Q: What is the target here, and what does the site look like? The target sequence is: MTDEHPMMAGSATVFVVSGITASLAYYRDVLGFEVTFEYGQPPSYACLCRDEVGLHLLAAAVTKRLPGHGGICIFVRDVDQIYAELSGRGARLLNRPEDRDYRMRDFDVVDADGNQLTFGMGADDAA
The starting binder, an 82-residue minibinder, is: SEKLFEFQIIAMFDVVREIMEKMEDENKDMEVVKKKAKEFREDVMKYLKKNKEVDEEMYKKLSENVEEAYKELIEEIEKRAQ

Here is the predicted structure of the unmutated complex.
Amino acid sequence: MTDEHPMMAGSATVFVVSGITASLAYYRDVLGFEVTFEYGQPPSYACLCRDEVGLHLLAAAVTKRLPGHGGICIFVRDVDQIYAELSGRGARLLNRPEDRDYRMRDFDVVDADGNQLTFGMGADDAA
Amino acid sequence: SEKLFEFQIIAMFDVVREIMEKMEDENKDMEVVKKKAKEFREDVMKYLKKNKEVDEEMYKKLSENVEEAYKELIEEIEKRAQ
Repeated sequence: MTDEHPMMAGSATVFVVSGITASLAYYRDVLGFEVTFEYGQPPSYACLCRDEVGLHLLAAAVTKRLPGHGGICIFVRDVDQIYAELSGRGARLLNRPEDRDYRMRDFDVVDADGNQLTFGMGADDAA
Repeated sequence: SEKLFEFQIIAMFDVVREIMEKMEDENKDMEVVKKKAKEFREDVMKYLKKNKEVDEEMYKKLSENVEEAYKELIEEIEKRAQ
């Protein structure tokens, strides 16, 4: 059994969004995240997850931060498979999976505010 | 795991601190801000109680972490209101 203790054990990314009810629907129904926690009536803050990836949404109305400046890179087991899934669900895709000069195969998705999610894998691992 | 939930609780309270500070900048009364913080604490406790990955022993430990973070949040709210 391996009991590795990496120095950096995890992360939490916060995206600021202008319309949190609509954003929750997008992340849940189009991007396939599960909403695990909501705060406020109407919601002003939410926690979402999909597999090992956590993401928080924060309503612009309750913070000094501006919406749409967030970014995250998500490593996936099969970038072409998730592209097909998200495309089929109507995700806002900026491009298609391509092998990049930095030896990754990835593509970019945005939400309504311009927050960006990049899904990728090592190009050598892409069959 | 219990460690991942501990990190999540810390992150959630960091976000809520930002929300509370915004309310204070908007001149909300201290008792209103504290009531919202209490509601947040209660919502976090409900989330942990209902979570399938959180058994009773883990819930007890995580609820202690939530109470500690909540106490710190309340103290900060009171200090900023002085």

A: The target is a bleomycin resistance protein from Bradyrhizobium; proteins of this kind protect cells by sequestering the antibiotic bleomycin. The site combines strand residues, including the target's F37, Y39, Y45, C47 and L58, with loop residues such as A9, A61, V62, T63, K64 and R65. It is therefore greasy and aromatic in the middle, with positive charge at one edge. Two binder helices cover it. On helix 1, M12, V15 and I19 sit over the strands, while E18, K22 and D25 face the T63 to R65 loop. On helix 2, F40, D43, V44 and Y47 lie against F37, and K36 reaches Y39 through a backbone hydrogen bond. All structures and outcomes here are computed; every change in binding is a prediction, not a measurement.

Q: Is the I19Y, F40M variant worse at binding than the parent sequence?

A: Yes, it is predicted to be far worse, so the parent stays. In the parent, I19 on helix 1 nestles against the target's Y39, L58 and V62, and F40 on helix 2 against F37, Y39 and Y45. With both changed, the model finds no clear placement for the binder. Tyrosine is bulkier and more polar than isoleucine, and methionine lacks phenylalanine's ring; either could be the problem.

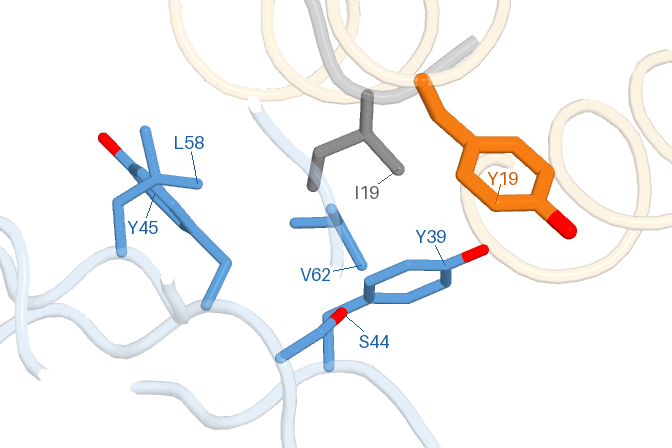
Close-up of I19Y, with the old side chain in gray, the new one in orange and the target's Y39, S44, Y45, L58 and V62 in blue. The close-ups each come from a single predicted structure, whose polar contacts are dashed; the text follows the consensus of the predictions, so the two can differ.

Q: Does the binder bind the target better with L4K and Y47M?

A: Yes, better, by prediction, and this variant becomes the parent sequence. L4, near the start of helix 1, only grazes the target's A9, and K4 makes no lasting contact. On helix 2, Y47 touches T36 and F37, whereas M47 keeps only F37. The contacts don't account for the gain. Lysine may simply suit a position largely exposed to water.

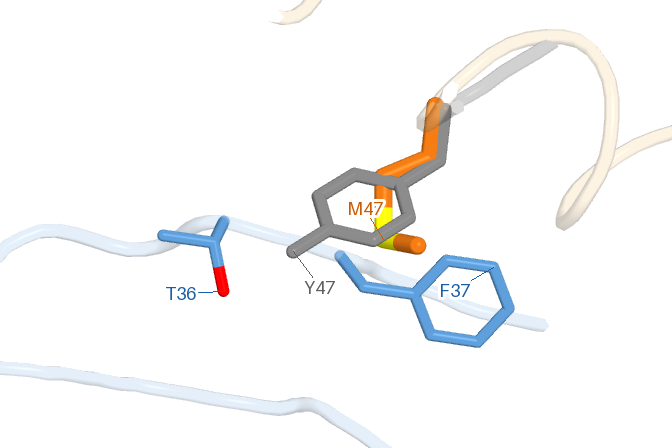
Close-up of Y47M beside the target's T36 and F37.

Q: Say what D25W with K36L does to the interaction with the target.

A: It is predicted to loosen it severely, and the parent is kept. D25, on helix 1, forms a salt bridge with the target's K64; W25 has no charge to offer and finds no stable partner. On helix 2, the backbone hydrogen bond from K36 to Y39 disappears, leaving L36 with a marginal contact. K22 also loses its hydrogen bond to the backbone of A61. The lost charge pairing is a likely contributor, but the two mutations aren't separated.

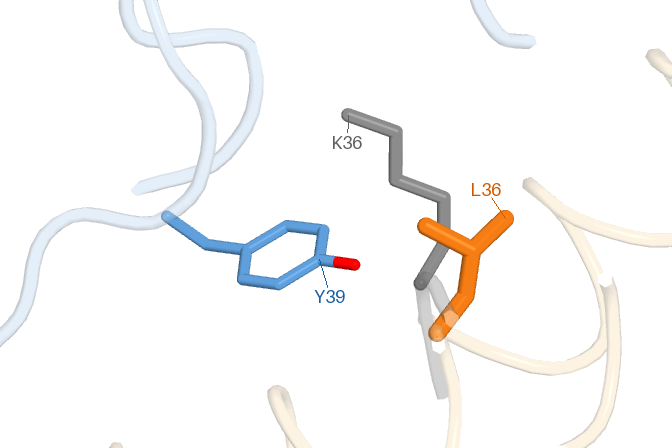
Close-up of K36L beside the target's Y39.

Q: True or false: the A11G, K36R, F40Y variant would outperform the parent sequence in binding the target.

A: False; it is predicted to underperform by a wide margin, and the parent stands. A11 on helix 1 lightly contacts A12, Y45 and H56, K36 bonds to Y39 through its backbone, and F40 lies against F37, Y39 and Y45. The variant yields no trustworthy placement, so its new contacts can't be read. One possible factor is the polar hydroxyl that tyrosine brings into a greasy patch; another is glycine, which makes helices more flexible.

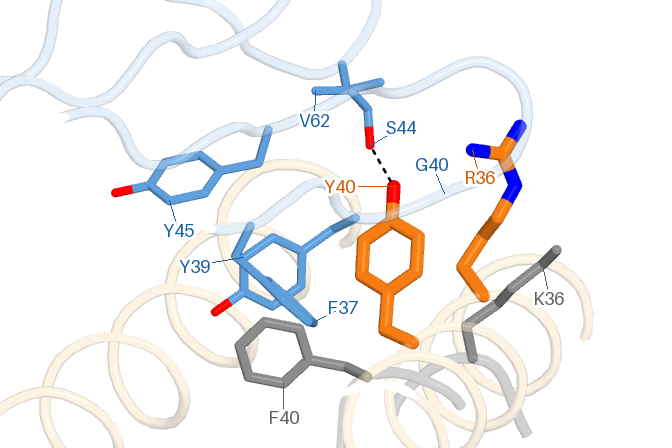
Close-up of F40Y and K36R with the target's F37, Y39, G40, S44, Y45 and V62.

Q: Should M12Q together with K22N be avoided?

A: Not necessarily; the pair is predicted to be neutral, and the parent is retained. On helix 1, Q12 gives up M12's contact with F37 but keeps Y45 and C47. N22 still touches V62 and T63, and its hydrogen bond goes to the backbone of V62 instead of A61. I19 also picks up Y45. Asparagine, like lysine, can hydrogen-bond, which may be why the loop contact survives.

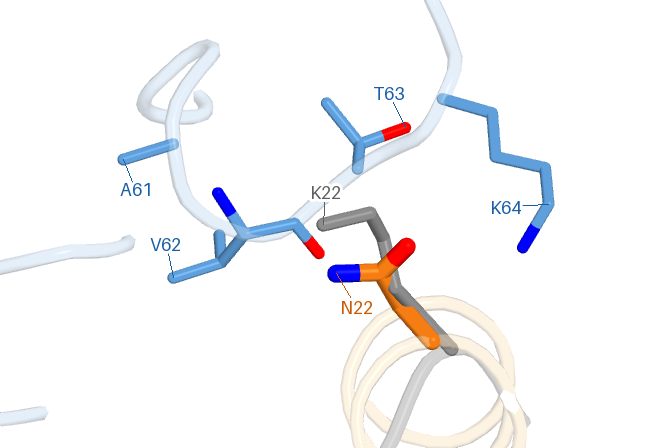
Close-up of K22N with the target's A61, V62, T63 and K64.

Q: Tell me if F40L plus D43Y compromises binding.

A: Yes, binding is predicted to be badly compromised, and the parent is unchanged. Both positions are on helix 2: F40 covers F37, Y39 and Y45, and D43 rests on F37. The model no longer places the binder with any certainty. Leucine is greasy but has no aromatic ring to set against those of the target, a plausible weakness, though D43Y could share the blame.

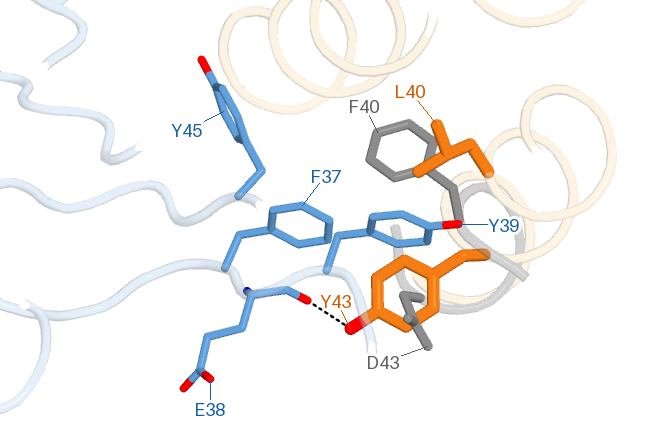
Close-up of F40L and D43Y with the target's F37, E38, Y39 and Y45.

Q: Is the V15A, K22P variant worse at binding than the parent sequence?

A: Yes, far worse according to the prediction, and it is not carried forward. V15 fills space against Y45 and L58, and K22 touches V62 and T63 while bonding to the backbone of A61. No reliable arrangement remains. Proline disrupts helices, and position 22 lies within helix 1, so it is a natural suspect; alanine also offers less greasy surface than valine.

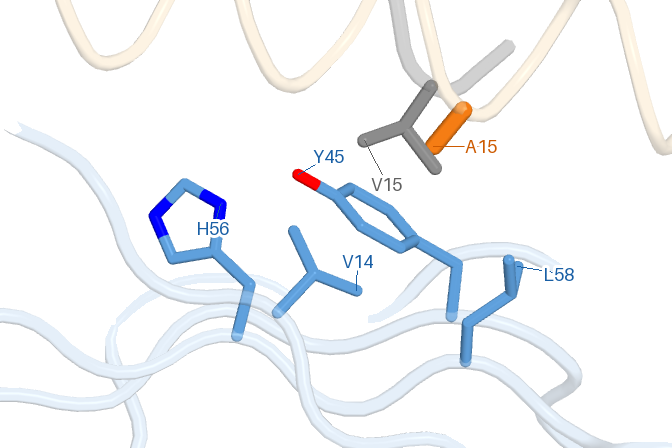
Close-up of V15A with the target's V14, Y45, H56 and L58.

Q: Does the binder bind the target better with M12T and V44L?

A: No, worse, by prediction, and the parent holds its place. M12 on helix 1 reaches F37, Y45 and C47; T12 keeps only Y45. On helix 2, L44 stays against F37 just as V44 did, while the neighboring F40 loses Y45. Threonine's shorter side chain probably explains the contacts lost at position 12.

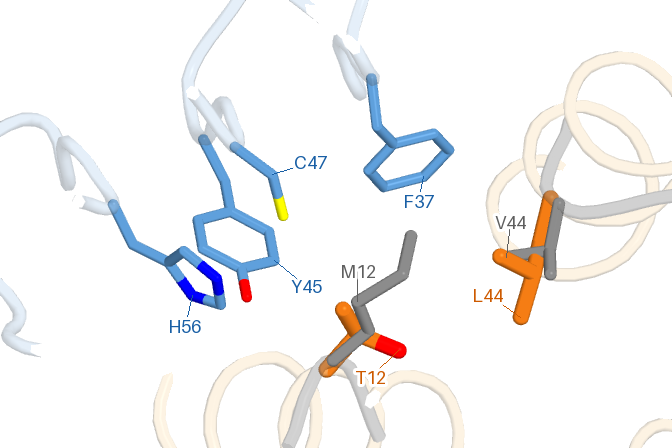
Close-up of M12T and V44L with the target's F37, Y45, C47 and H56.

Q: Say what D25S, E39K and D43M do to the interaction with the target.

A: Together they are predicted to loosen it drastically, so the parent remains. D25 pairs with K64, E39 on helix 2 has a slight contact with Y39, and D43 sits against F37. The model gives no dependable pose for the variant. Serine can't replace aspartate's negative charge opposite K64, which may matter, but three mutations are tangled together here.

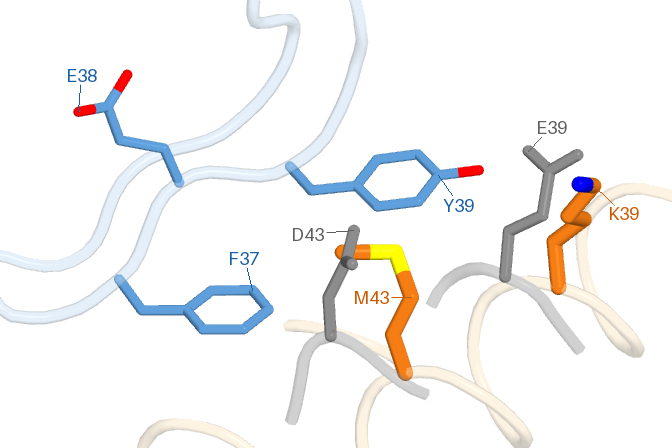
Close-up of D43M and E39K with the target's F37, E38 and Y39.

Q: True or false: the V15S, I19L variant would outperform the parent sequence in binding the target.

A: False; it is expected to do far worse, and the parent is kept. These helix 1 neighbors cover the greasy center, V15 against Y45 and L58, and I19 against Y39, L58 and V62. The binder's placement becomes uncertain. Serine is smaller and more polar than valine, a poor match for that surface, though I19L can't be cleared.

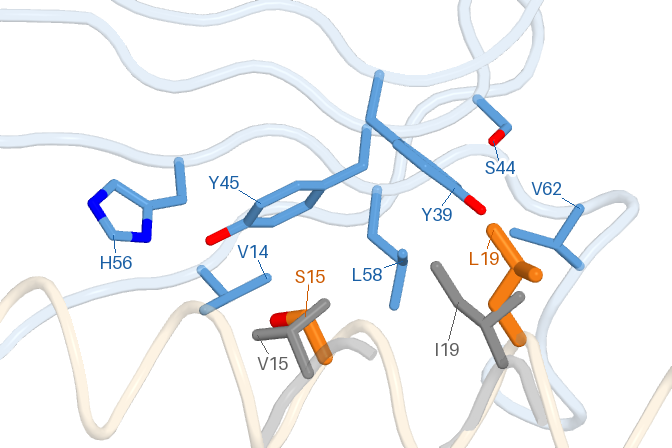
Close-up of I19L and V15S with the target's V14, Y39, S44, Y45, H56, L58 and V62.

Q: Should F7V combined with V15S be avoided?

A: Yes, binding is predicted to drop, and the parent stays. In the current parent, F7 on helix 1 touches G10, S11 and A12, and V7 touches the same three. S15 keeps Y45 but loses L58. Elsewhere, E18 loses its packing against T63, and K22 swaps its hydrogen bond to A61 for simple contact. The missing L58 contact fits serine's smaller, more polar side chain.

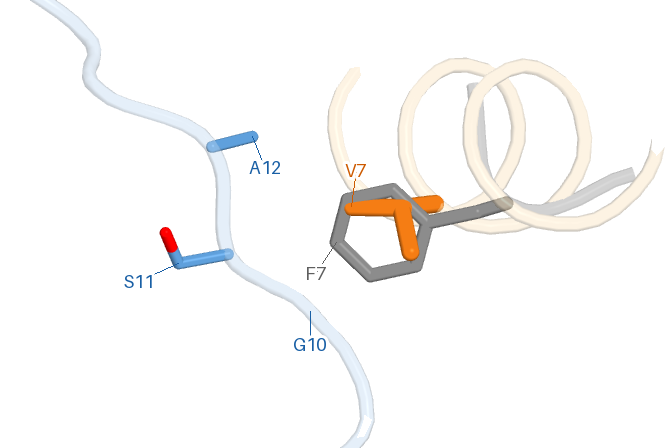
Close-up of F7V with the target's G10, S11 and A12.

Q: Tell me if F7R with D25E compromises binding.

A: It doesn't; the prediction is stronger binding, and this variant becomes the parent sequence. R7 leaves G10, S11 and A12 and settles against A9. E25 keeps the salt bridge with K64 and adds packing against it. Glutamate preserves the negative charge on a slightly longer side chain, which may help, but the gain can't be assigned to either mutation.

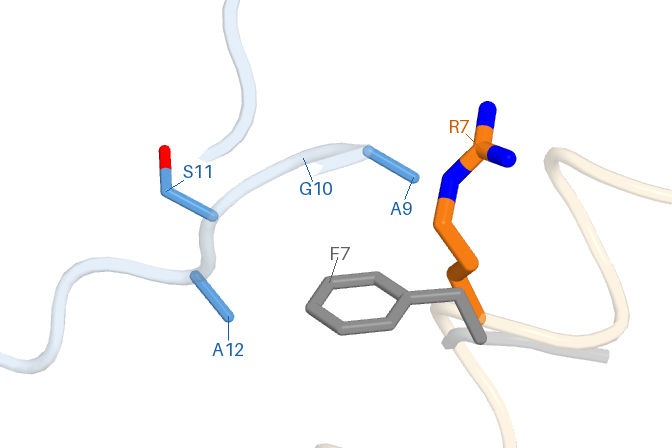
Close-up of F7R with the target's A9, G10, S11 and A12.

Q: Is the V15I, K22Y, K36M variant worse at binding than the parent sequence?

A: No, they're predicted to be comparable, and the parent is retained. I15 keeps Y45 and L58 and adds V14. Y22 loses the hydrogen bond to A61 but spreads over A61, V62, T63 and K64. M36 still makes the hydrogen bond to Y39, as it comes from the backbone rather than the side chain. Perhaps the added contacts offset the lost bond.

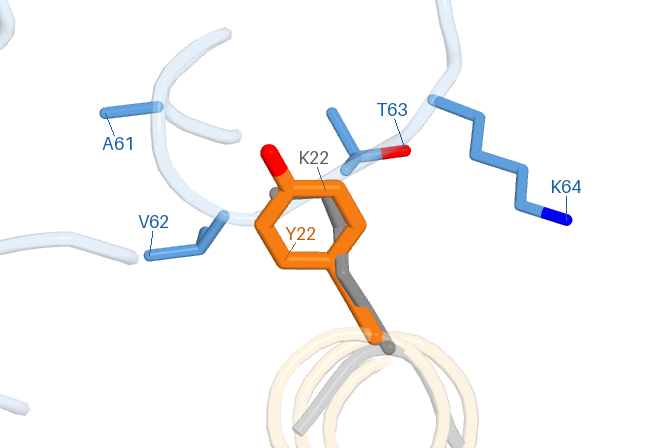
Close-up of K22Y with the target's A61, V62, T63 and K64.

Q: Does the binder bind the target better with Q8P, K22I and E25D?

A: No, far worse, by prediction, and the parent stands. Q8 on helix 1 has only slight contact with T36 and C47, K22 bonds to the backbone of A61, and E25 pairs with K64. The variant has no clear pose. E25D only restores an earlier residue that kept the charge, so proline's disruption of the helix looks the likelier cause, with K22I still a possible contributor.

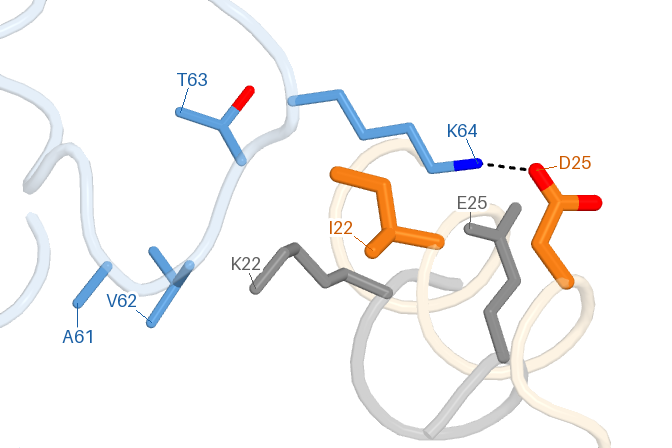
Close-up of K22I and E25D with the target's A61, V62, T63 and K64.

Q: Say what Q8E, K22N and D43L do to the interaction with the target.

A: They are predicted to tighten it, and the variant becomes the parent sequence. E8 gains a hydrogen bond to H56. N22 keeps only V62, losing T63 and the bond to A61. On helix 2, L43 covers Y39 as well as F37. I19 gains Y45 and M20 gains Y39, while M12 loses Y45. Replacing a charged residue with a greasy one beside two aromatics makes sense, but the three mutations' effects aren't separated.

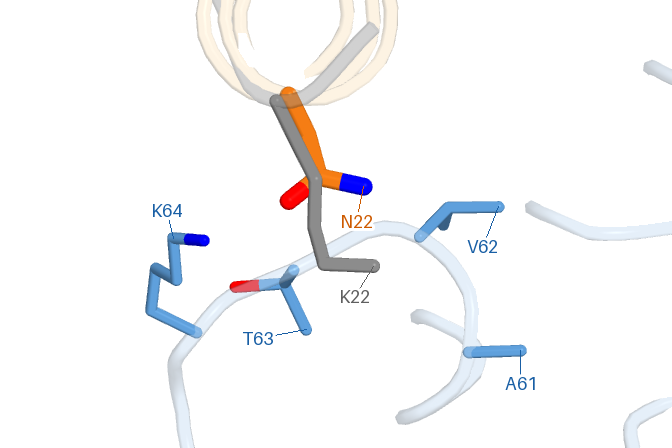
Close-up of K22N with the target's A61, V62, T63 and K64.

Q: True or false: the E26Y, L43A variant would outperform the parent sequence in binding the target.

A: False; the two are predicted to tie, and the parent stays. E26 on helix 1 only brushes A61, and Y26 holds no lasting contact. A43 keeps F37 but loses Y39, as expected of a smaller side chain. V16 and M20 also lose Y39, while N22 gains T63. The contacts alone don't show why the balance comes out even.

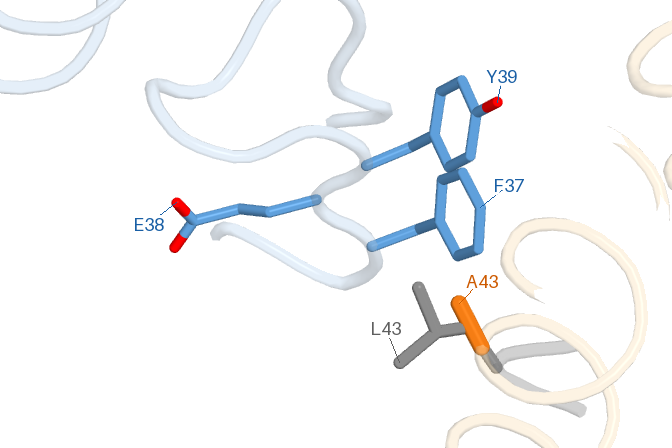
Close-up of L43A with the target's F37, E38 and Y39.

Q: Which design is best overall?

A: The parent sequence that enters that comparison, carrying L4K, F7R, Q8E, K22N, D25E, D43L and Y47M. It is predicted to bind far better than the starting design, with a confidently modelled interface. Its sequence is: SEKKFEREIIAMFDVVREIMENMEEENKDMEVVKKKAKEFRELVMKMLKKNKEVDEEMYKKLSENVEEAYKELIEEIEKRAQ

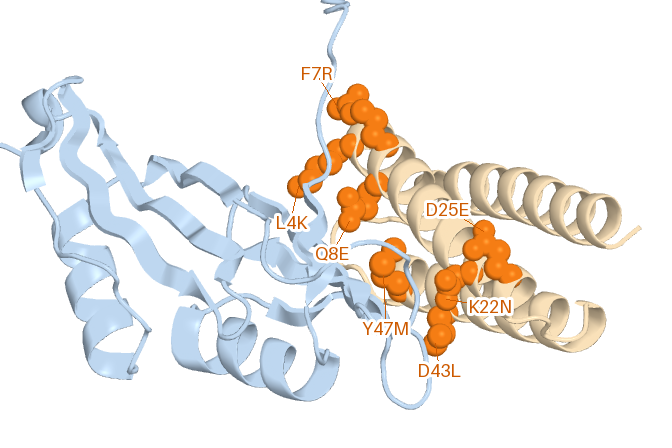
The whole final complex, with the target in pale blue, the binder in pale orange and the side chains that differ from the start as orange spheres.

Q: What does this target want from a binder?

A: The predictions favor a greasy core with charge at its edge. On helix 1, V15 and I19 cover Y45, L58 and V62: isoleucine is tolerated at 15, while alanine and serine appear only in losing variants, as do tyrosine and leucine at 19. Position 12 favors a side chain long enough to reach C47; methionine and glutamine do, threonine doesn't. On helix 2, F40 is best left alone, since methionine, tyrosine and leucine all appear in failed variants, though never by themselves. Position 43 accepts leucine or alanine against F37.

At the edge, keep E18 facing T63 and R65, and a negative charge at 25 facing K64; glutamate serves well, and the variants with tryptophan or serine there fare far worse. Glutamate at 8 can engage H56. Position 22 is forgiving, accepting lysine, asparagine or tyrosine. At 36, what counts is the backbone bond to Y39, which survives methionine but not the variant with leucine. Avoid proline within helix 1. Many of these mutations were tried only in combination, so the lessons about single positions remain tentative.